Interface mutations in a nanobody designed against a Pseudomonadota ferredoxin

A tyrosine flanked by acidic residues on a short helix is the most distinctive feature of the site considered here, on a ferredoxin from Pseudomonadota. Strands and loops bearing hydrophobic and charged side chains complete the surface. The binder is a nanobody (VHH).

Target sequence: MKVKCVKLLDARGREVNDSPWLTLERVYPVLGIFVDPDGRRSYQIITNDRDPGFAAMVCPSAECFEIVSTMVPSNWRLKIRENGVMSIAPGAWQEPGFLEAFYDRDPAVYPIFERERDLILSEDP

Starting nanobody sequence: QVQLVESGGGVVQPGRSLRLSCAASGFGFIIYKMGWYRQAPGKQRELVASISVFEGTTNYADSVKGRFTISRDNSKNTMYLQMNSLKPEDTAVYYCATKAFDFEGGEPTRHWGQGTQVTVSS

Folding the sequences together gives this model.
Amino acid sequence: MKVKCVKLLDARGREVNDSPWLTLERVYPVLGIFVDPDGRRSYQIITNDRDPGFAAMVCPSAECFEIVSTMVPSNWRLKIRENGVMSIAPGAWQEPGFLEAFYDRDPAVYPIFERERDLILSEDP
Amino acid sequence: QVQLVESGGGVVQPGRSLRLSCAASGFGFIIYKMGWYRQAPGKQRELVASISVFEGTTNYADSVKGRFTISRDNSKNTMYLQMNSLKPEDTAVYYCATKAFDFEGGEPTRHWGQGTQVTVSS
């Protein structure tokens, strides 16, 4: 799945002219989809727009984007959480404690994270 | 930066209840863990309870297990501590804390509230 940035929003959802993470008309690969209990959607994407030497993973509002590739990654799984959050992402990333360990920079989980990320990227080049 | 605002502290009699709340705000982070710590005068700060943001998994200090309940409102980054059957030994300053990943620094960071006093006395 890929999305094209068609508008830039601030944290309050107001349109702005510039973003450190997004560039208008640029296409980004989608690693995951999150839906809040009140129905707000966000896309987890990779961007190097702030630093071409460092790929950042950010989760902006889906309202910033137009879908330009509808290909569903083969490793995506739906999880419905107790708090009513819905997440669509690689199943391995949704195992208990995985994302916490990833954000804690635990080296044991990084190869698993990168394998699933690289699968998504390779399936929709 | 992450900003934390605690509320709900006070003075109560033994056996009574209090509910603490912590509202987290800010952007440029993913908050992935939240918790409550406490510090009594002359003692080290200790973990009371924690909750995983993604899984909702909870962890409790043995001294509060079965009496305290941590919970979270995911849509508002607000966390709660329900403290039942309070004892004099629960008297402390209670701190809200978060773990957050700072995308600009590429590192996990820990953030603390200013604390709220809980006093349990007859």

All structures and outcomes described here are computed from models of the interface, not measured. Residues are numbered sequentially along each chain, without an antibody numbering scheme.

In the starting model, the helix tyrosine, target Y103, meets nanobody I30 and Y32 from CDR1, F54 from CDR2 and F101 from CDR3. Nanobody K33 and K99 form salt bridges with target E100 and D104, respectively. Each step mutates the baseline, meaning the best design so far, and is compared with it.

Step 1. P108W, in CDR3, comes out behind in the prediction. The proline rests against target D104 and R105, whereas the tryptophan variant cannot be placed on the target with confidence. A compact ring that restrains the backbone may suit this spot at the end of the target helix better than a bulky indole. Proline stays.

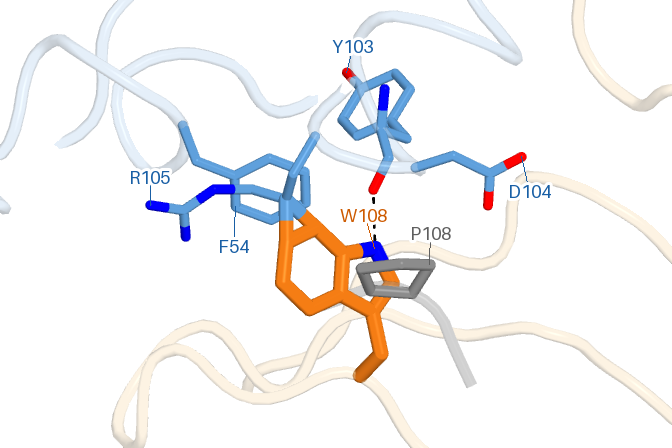
P108W is shown with target F54, Y103, D104 and R105, with the old side chain in gray, the new one in orange and target residues in blue. Each close-up shows one of several predicted models, with close polar atoms joined by dashes; the discussion ignores those that don't recur across predictions.

Step 2. Y32V, in CDR1, underperforms in silico and is dropped. The tyrosine lies against target E100, Y103 and D104 and forms a hydrogen bond with D104. No reliable binding geometry emerges for the variant. Valine is short and has no hydroxyl, so it probably cannot span this face of the helix or engage the aspartate.

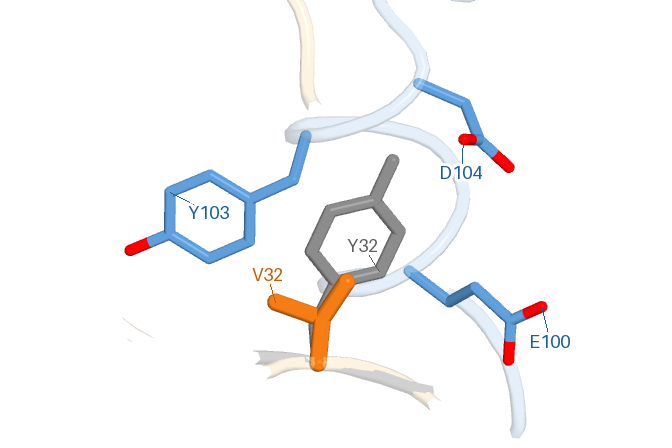
Y32V is overlaid on the baseline pose beside target E100, Y103 and D104.

Step 3. With S52H in CDR2, the design falls behind the baseline in the prediction. The serine only grazes target E100, and the placement of the histidine variant is uncertain. Little direct contact is at stake, so one possibility is that the larger ring crowds the neighboring salt bridge between nanobody K33 and target E100. Serine is retained.

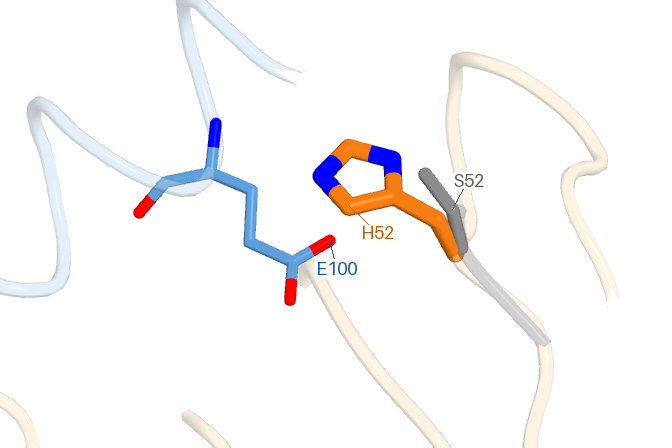
S52H is superimposed on the baseline pose next to target E100.

Step 4. The CDR3 mutation E104F underperforms in silico, leaving the baseline unchanged. The glutamate makes a salt bridge with R50 in a target loop, while the phenylalanine variant has no dependable modelled position. An uncharged ring cannot preserve that ion pair, and it may also be less comfortable than glutamate where the loop meets solvent.

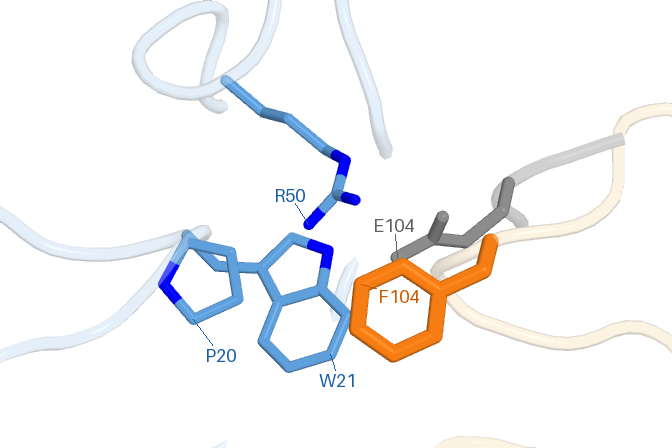
E104F is laid onto the baseline pose with target P20, W21 and R50.

Step 5. F54V/G106D, spanning CDR2 and CDR3, comes out behind in the prediction and is set aside. In the baseline, nanobody F54 contacts target L99 and Y103, and its backbone hydrogen-bonds to target R81. The backbone of nanobody G106 bonds to target R105. The double mutant yields no trustworthy arrangement. Valine may cover the hydrophobic patch poorly, or aspartate may disturb CDR3, but the two effects cannot be separated.

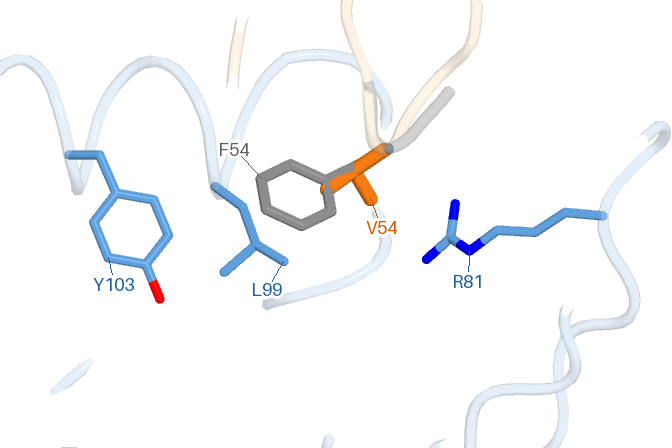
F54V is overlaid on the baseline pose near target R81, L99 and Y103.

Step 6. E104W underperforms the baseline in silico. The mutation removes the charge that pairs with target R50, and the model leaves the variant's contacts unresolved. As with phenylalanine, a large aromatic surface appears to be a poor substitute for a flexible, polar side chain here. Glutamate remains.

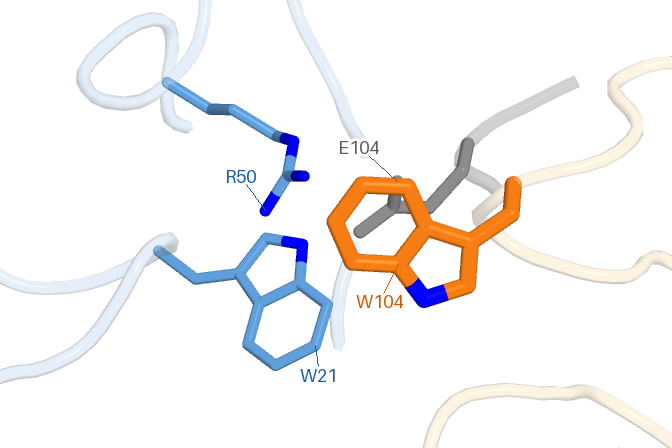
E104W is placed on the baseline pose alongside target W21 and R50.

Step 7. F29L/I30V, in CDR1, comes out ahead in the prediction. Nanobody F29 has no consistent contact with the target, while L29 lightly touches target W21. V30 keeps the contact with target Y103 that isoleucine makes. Elsewhere, nanobody F54 gains packing against target F34. The smaller hydrophobic side chains may let the loops settle more closely onto the site, although neither mutation can be credited alone. Both enter the baseline.

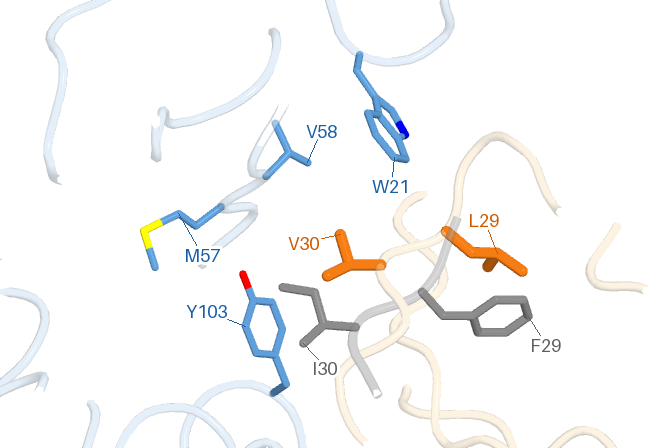
F29L and I30V are shown with target W21, M57, V58 and Y103.

Step 8. Y32R falls far behind the new baseline in the prediction and is rejected. The ring that covers target E100, Y103 and D104 is lost, along with its hydrogen bond, and no well-defined complex results. Arginine might seem a match for the acidic helix, but positive charge apparently does not make up for the shape and hydroxyl of tyrosine.

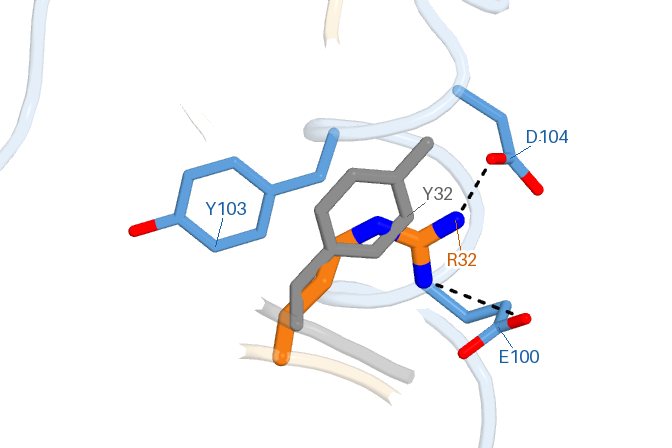
Y32R appears beside target E100, Y103 and D104.

Step 9. The CDR1 pair G28L/Y32H underperforms by a wide margin in silico. Nanobody G28 just brushes target P20 and W21, and Y32 sits on the helix, but the variant cannot be positioned reliably. Histidine is aromatic yet shorter than tyrosine and may fail to reach target D104, while leucine may crowd or reshape the loop. Either could account for the loss, and neither is kept.

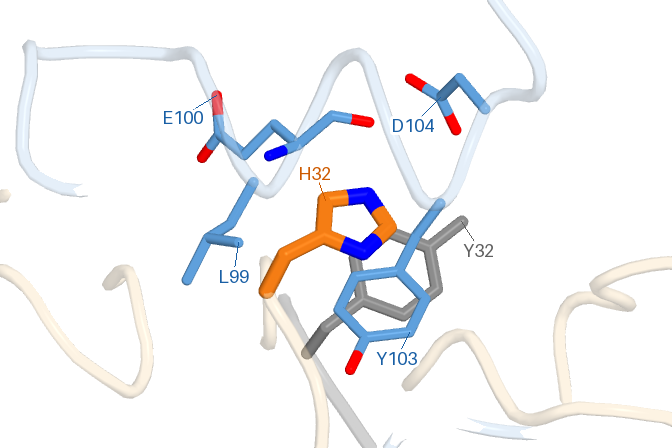
Y32H is drawn with target L99, E100, Y103 and D104.

Step 10. G105P, in CDR3, comes out far behind in the prediction, so the baseline stands. The glycine has no persistent target contact, and the proline variant's binding mode is uncertain, so contacts do not explain the result. Proline restricts the backbone and removes its amide hydrogen, which could distort the loop next to the hydrogen bond between nanobody G106 and target R105.

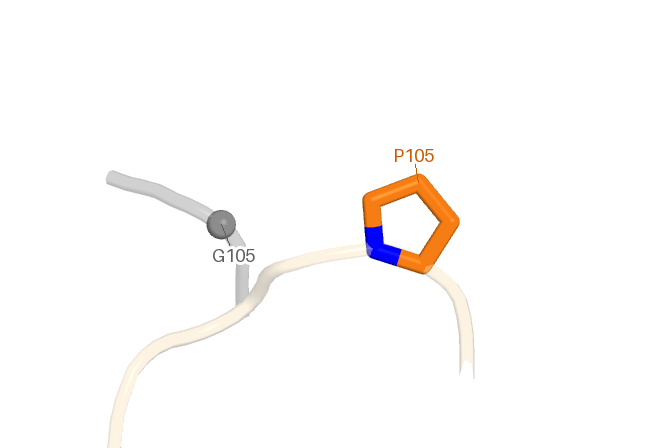
G105P is overlaid on the baseline pose, with no target residue near enough to draw.

Step 11. With Y32K, the design underperforms heavily in silico. The tyrosine's packing on the helix and its bond to target D104 give way to a complex that cannot be modelled with confidence. Lysine thus behaves like arginine, reinforcing the inference that this position needs the tyrosine ring and hydroxyl more than a flexible cation. Y32 is preserved.

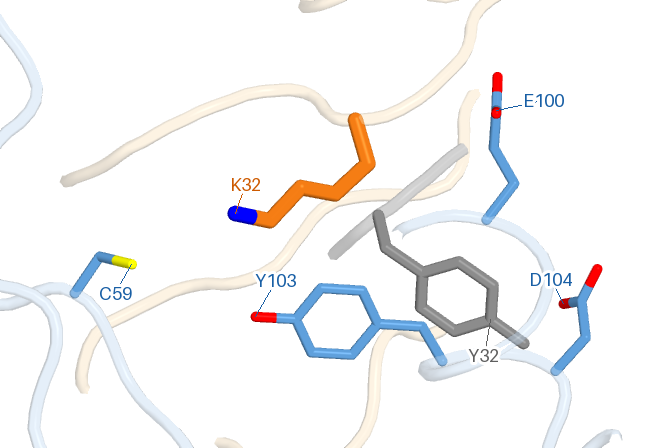
Y32K is shown among target C59, E100, Y103 and D104.

Step 12. G105R outperforms the baseline in silico and is carried forward. Neither glycine nor arginine makes a steady contact with the target, so there is no direct interaction to explain the gain. An effect on the conformation or net charge of this acidic loop is possible. The result also suggests that the earlier penalty arises from proline itself, since glycine proves replaceable.

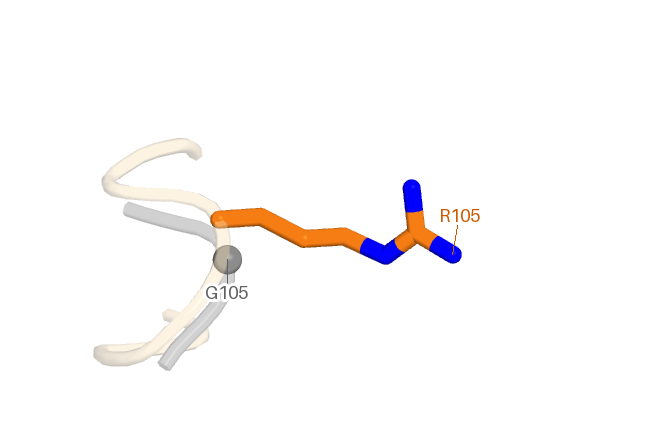
G105R is shown alone, as no target residue lies close enough to be drawn.

Step 13. F103L, in CDR3, comes out ahead in the prediction. The phenylalanine lies against target W21, R50, A56 and V58, and the leucine keeps only the contacts with W21 and V58. A smaller aliphatic side chain may fit these hydrophobic partners with less strain than a rigid ring, so touching more residues need not mean a better fit. L103 joins the baseline.

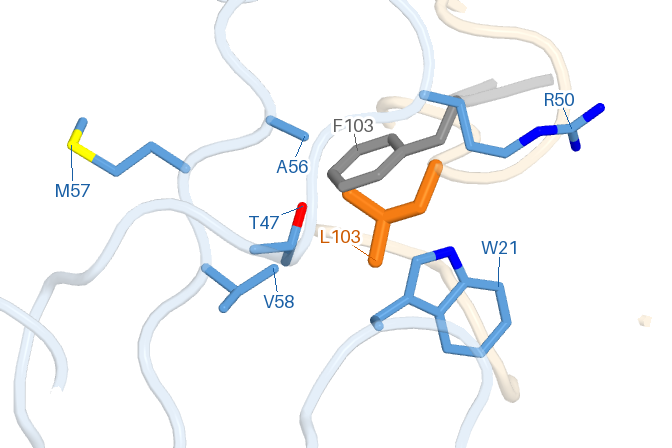
F103L is drawn with target W21, T47, R50, A56, M57 and V58.

Step 14. F27T, in CDR1, comes out about level in the prediction and is not adopted. The phenylalanine rests on target P20 and W21, whereas threonine makes no lasting target contact. Because this packing can be lost at no evident cost, it probably contributes little to the predicted binding.

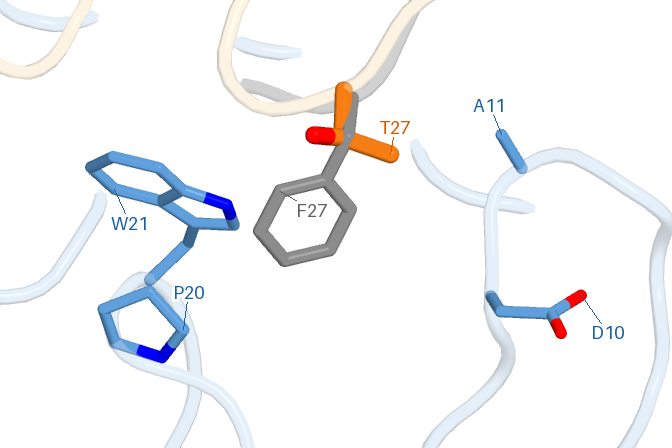
F27T appears with target D10, A11, P20 and W21.

Step 15. E104L/G106W, both in CDR3, underperforms in silico. In this baseline, nanobody E104 only skims target W21 and R50, and its leucine replacement contacts target P20. W106 keeps the backbone hydrogen bond to target R105 and spreads over target T47, D49, R50, D51, F54 and A56. Much of that surface is polar or charged, so covering it with an indole may cost more in lost hydration than it returns. The loss of glutamate could equally be responsible. Both mutations are discarded.

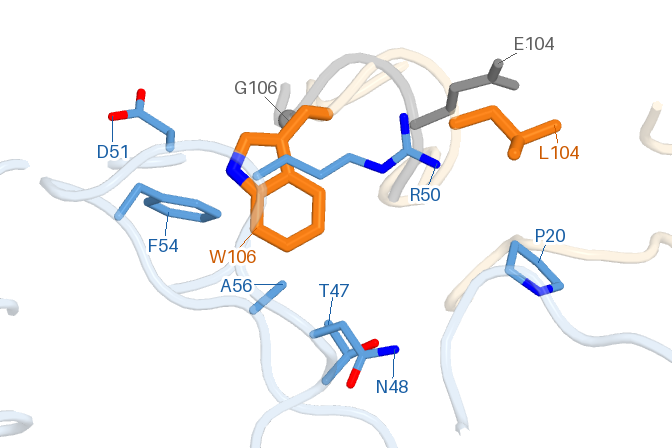
E104L and G106W are shown with target P20, T47, N48, R50, D51, F54 and A56.

Step 16. The CDR3 mutation E107D performs about the same as the baseline in silico. The glutamate makes only marginal contact with target R105, while the shorter aspartate forms a salt bridge with it. An ion pair can bring little net benefit when both charges are otherwise well hydrated, which may be the case here. The baseline keeps E107.

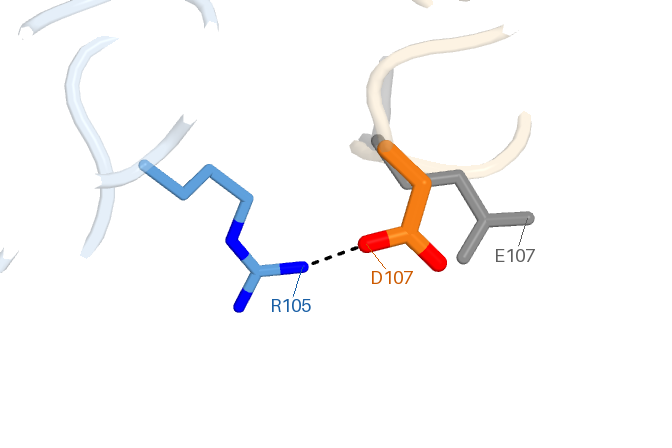
E107D is drawn next to target R105.

The best design overall is the baseline established in step 13, which carries F29L/I30V/F103L/G105R. It comes out far ahead of the starting nanobody in the prediction, and its interface is modelled with moderate confidence.

Final nanobody sequence: QVQLVESGGGVVQPGRSLRLSCAASGFGLVIYKMGWYRQAPGKQRELVASISVFEGTTNYADSVKGRFTISRDNSKNTMYLQMNSLKPEDTAVYYCATKAFDLERGEPTRHWGQGTQVTVSS

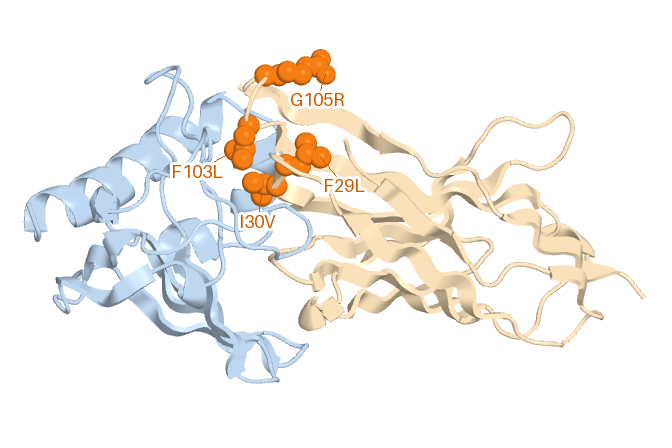
The whole final complex is shown with the target in pale blue, the nanobody in pale orange and the side chains that differ from the start as orange spheres.

The predictions favor a binder that surrounds target Y103 with hydrophobic side chains and pairs the adjacent acids with lysines. Nanobody V30, Y32, F54 and F101 enclose that tyrosine, with F54 extending to target F34 and L99. Y32 has the strongest support, combining packing along the helix with a hydrogen bond to target D104. Nanobody K33 pairs with target E100, and K99 with both E100 and D104, although these lysines and F101 are not tested by mutation. At target R105, the favored arrangement is a backbone hydrogen bond from nanobody G106 with a compact proline at position 108.

Around this core, the predictions favor hydrophobic side chains of moderate size: leucine at nanobody position 103, against target W21 and V58, and the L29/V30 combination in CDR1. They also prefer serine to histidine at nanobody position 52, glutamate to aromatics at 104 and, for reasons the contacts do not show, arginine at 105. Positions 27 and 107 tolerate the changes tried. The changes to avoid are replacing Y32, even with a charge that complements the helix, putting proline at 105, and adding bulky hydrophobic side chains at 104, 108 or, less certainly, 106.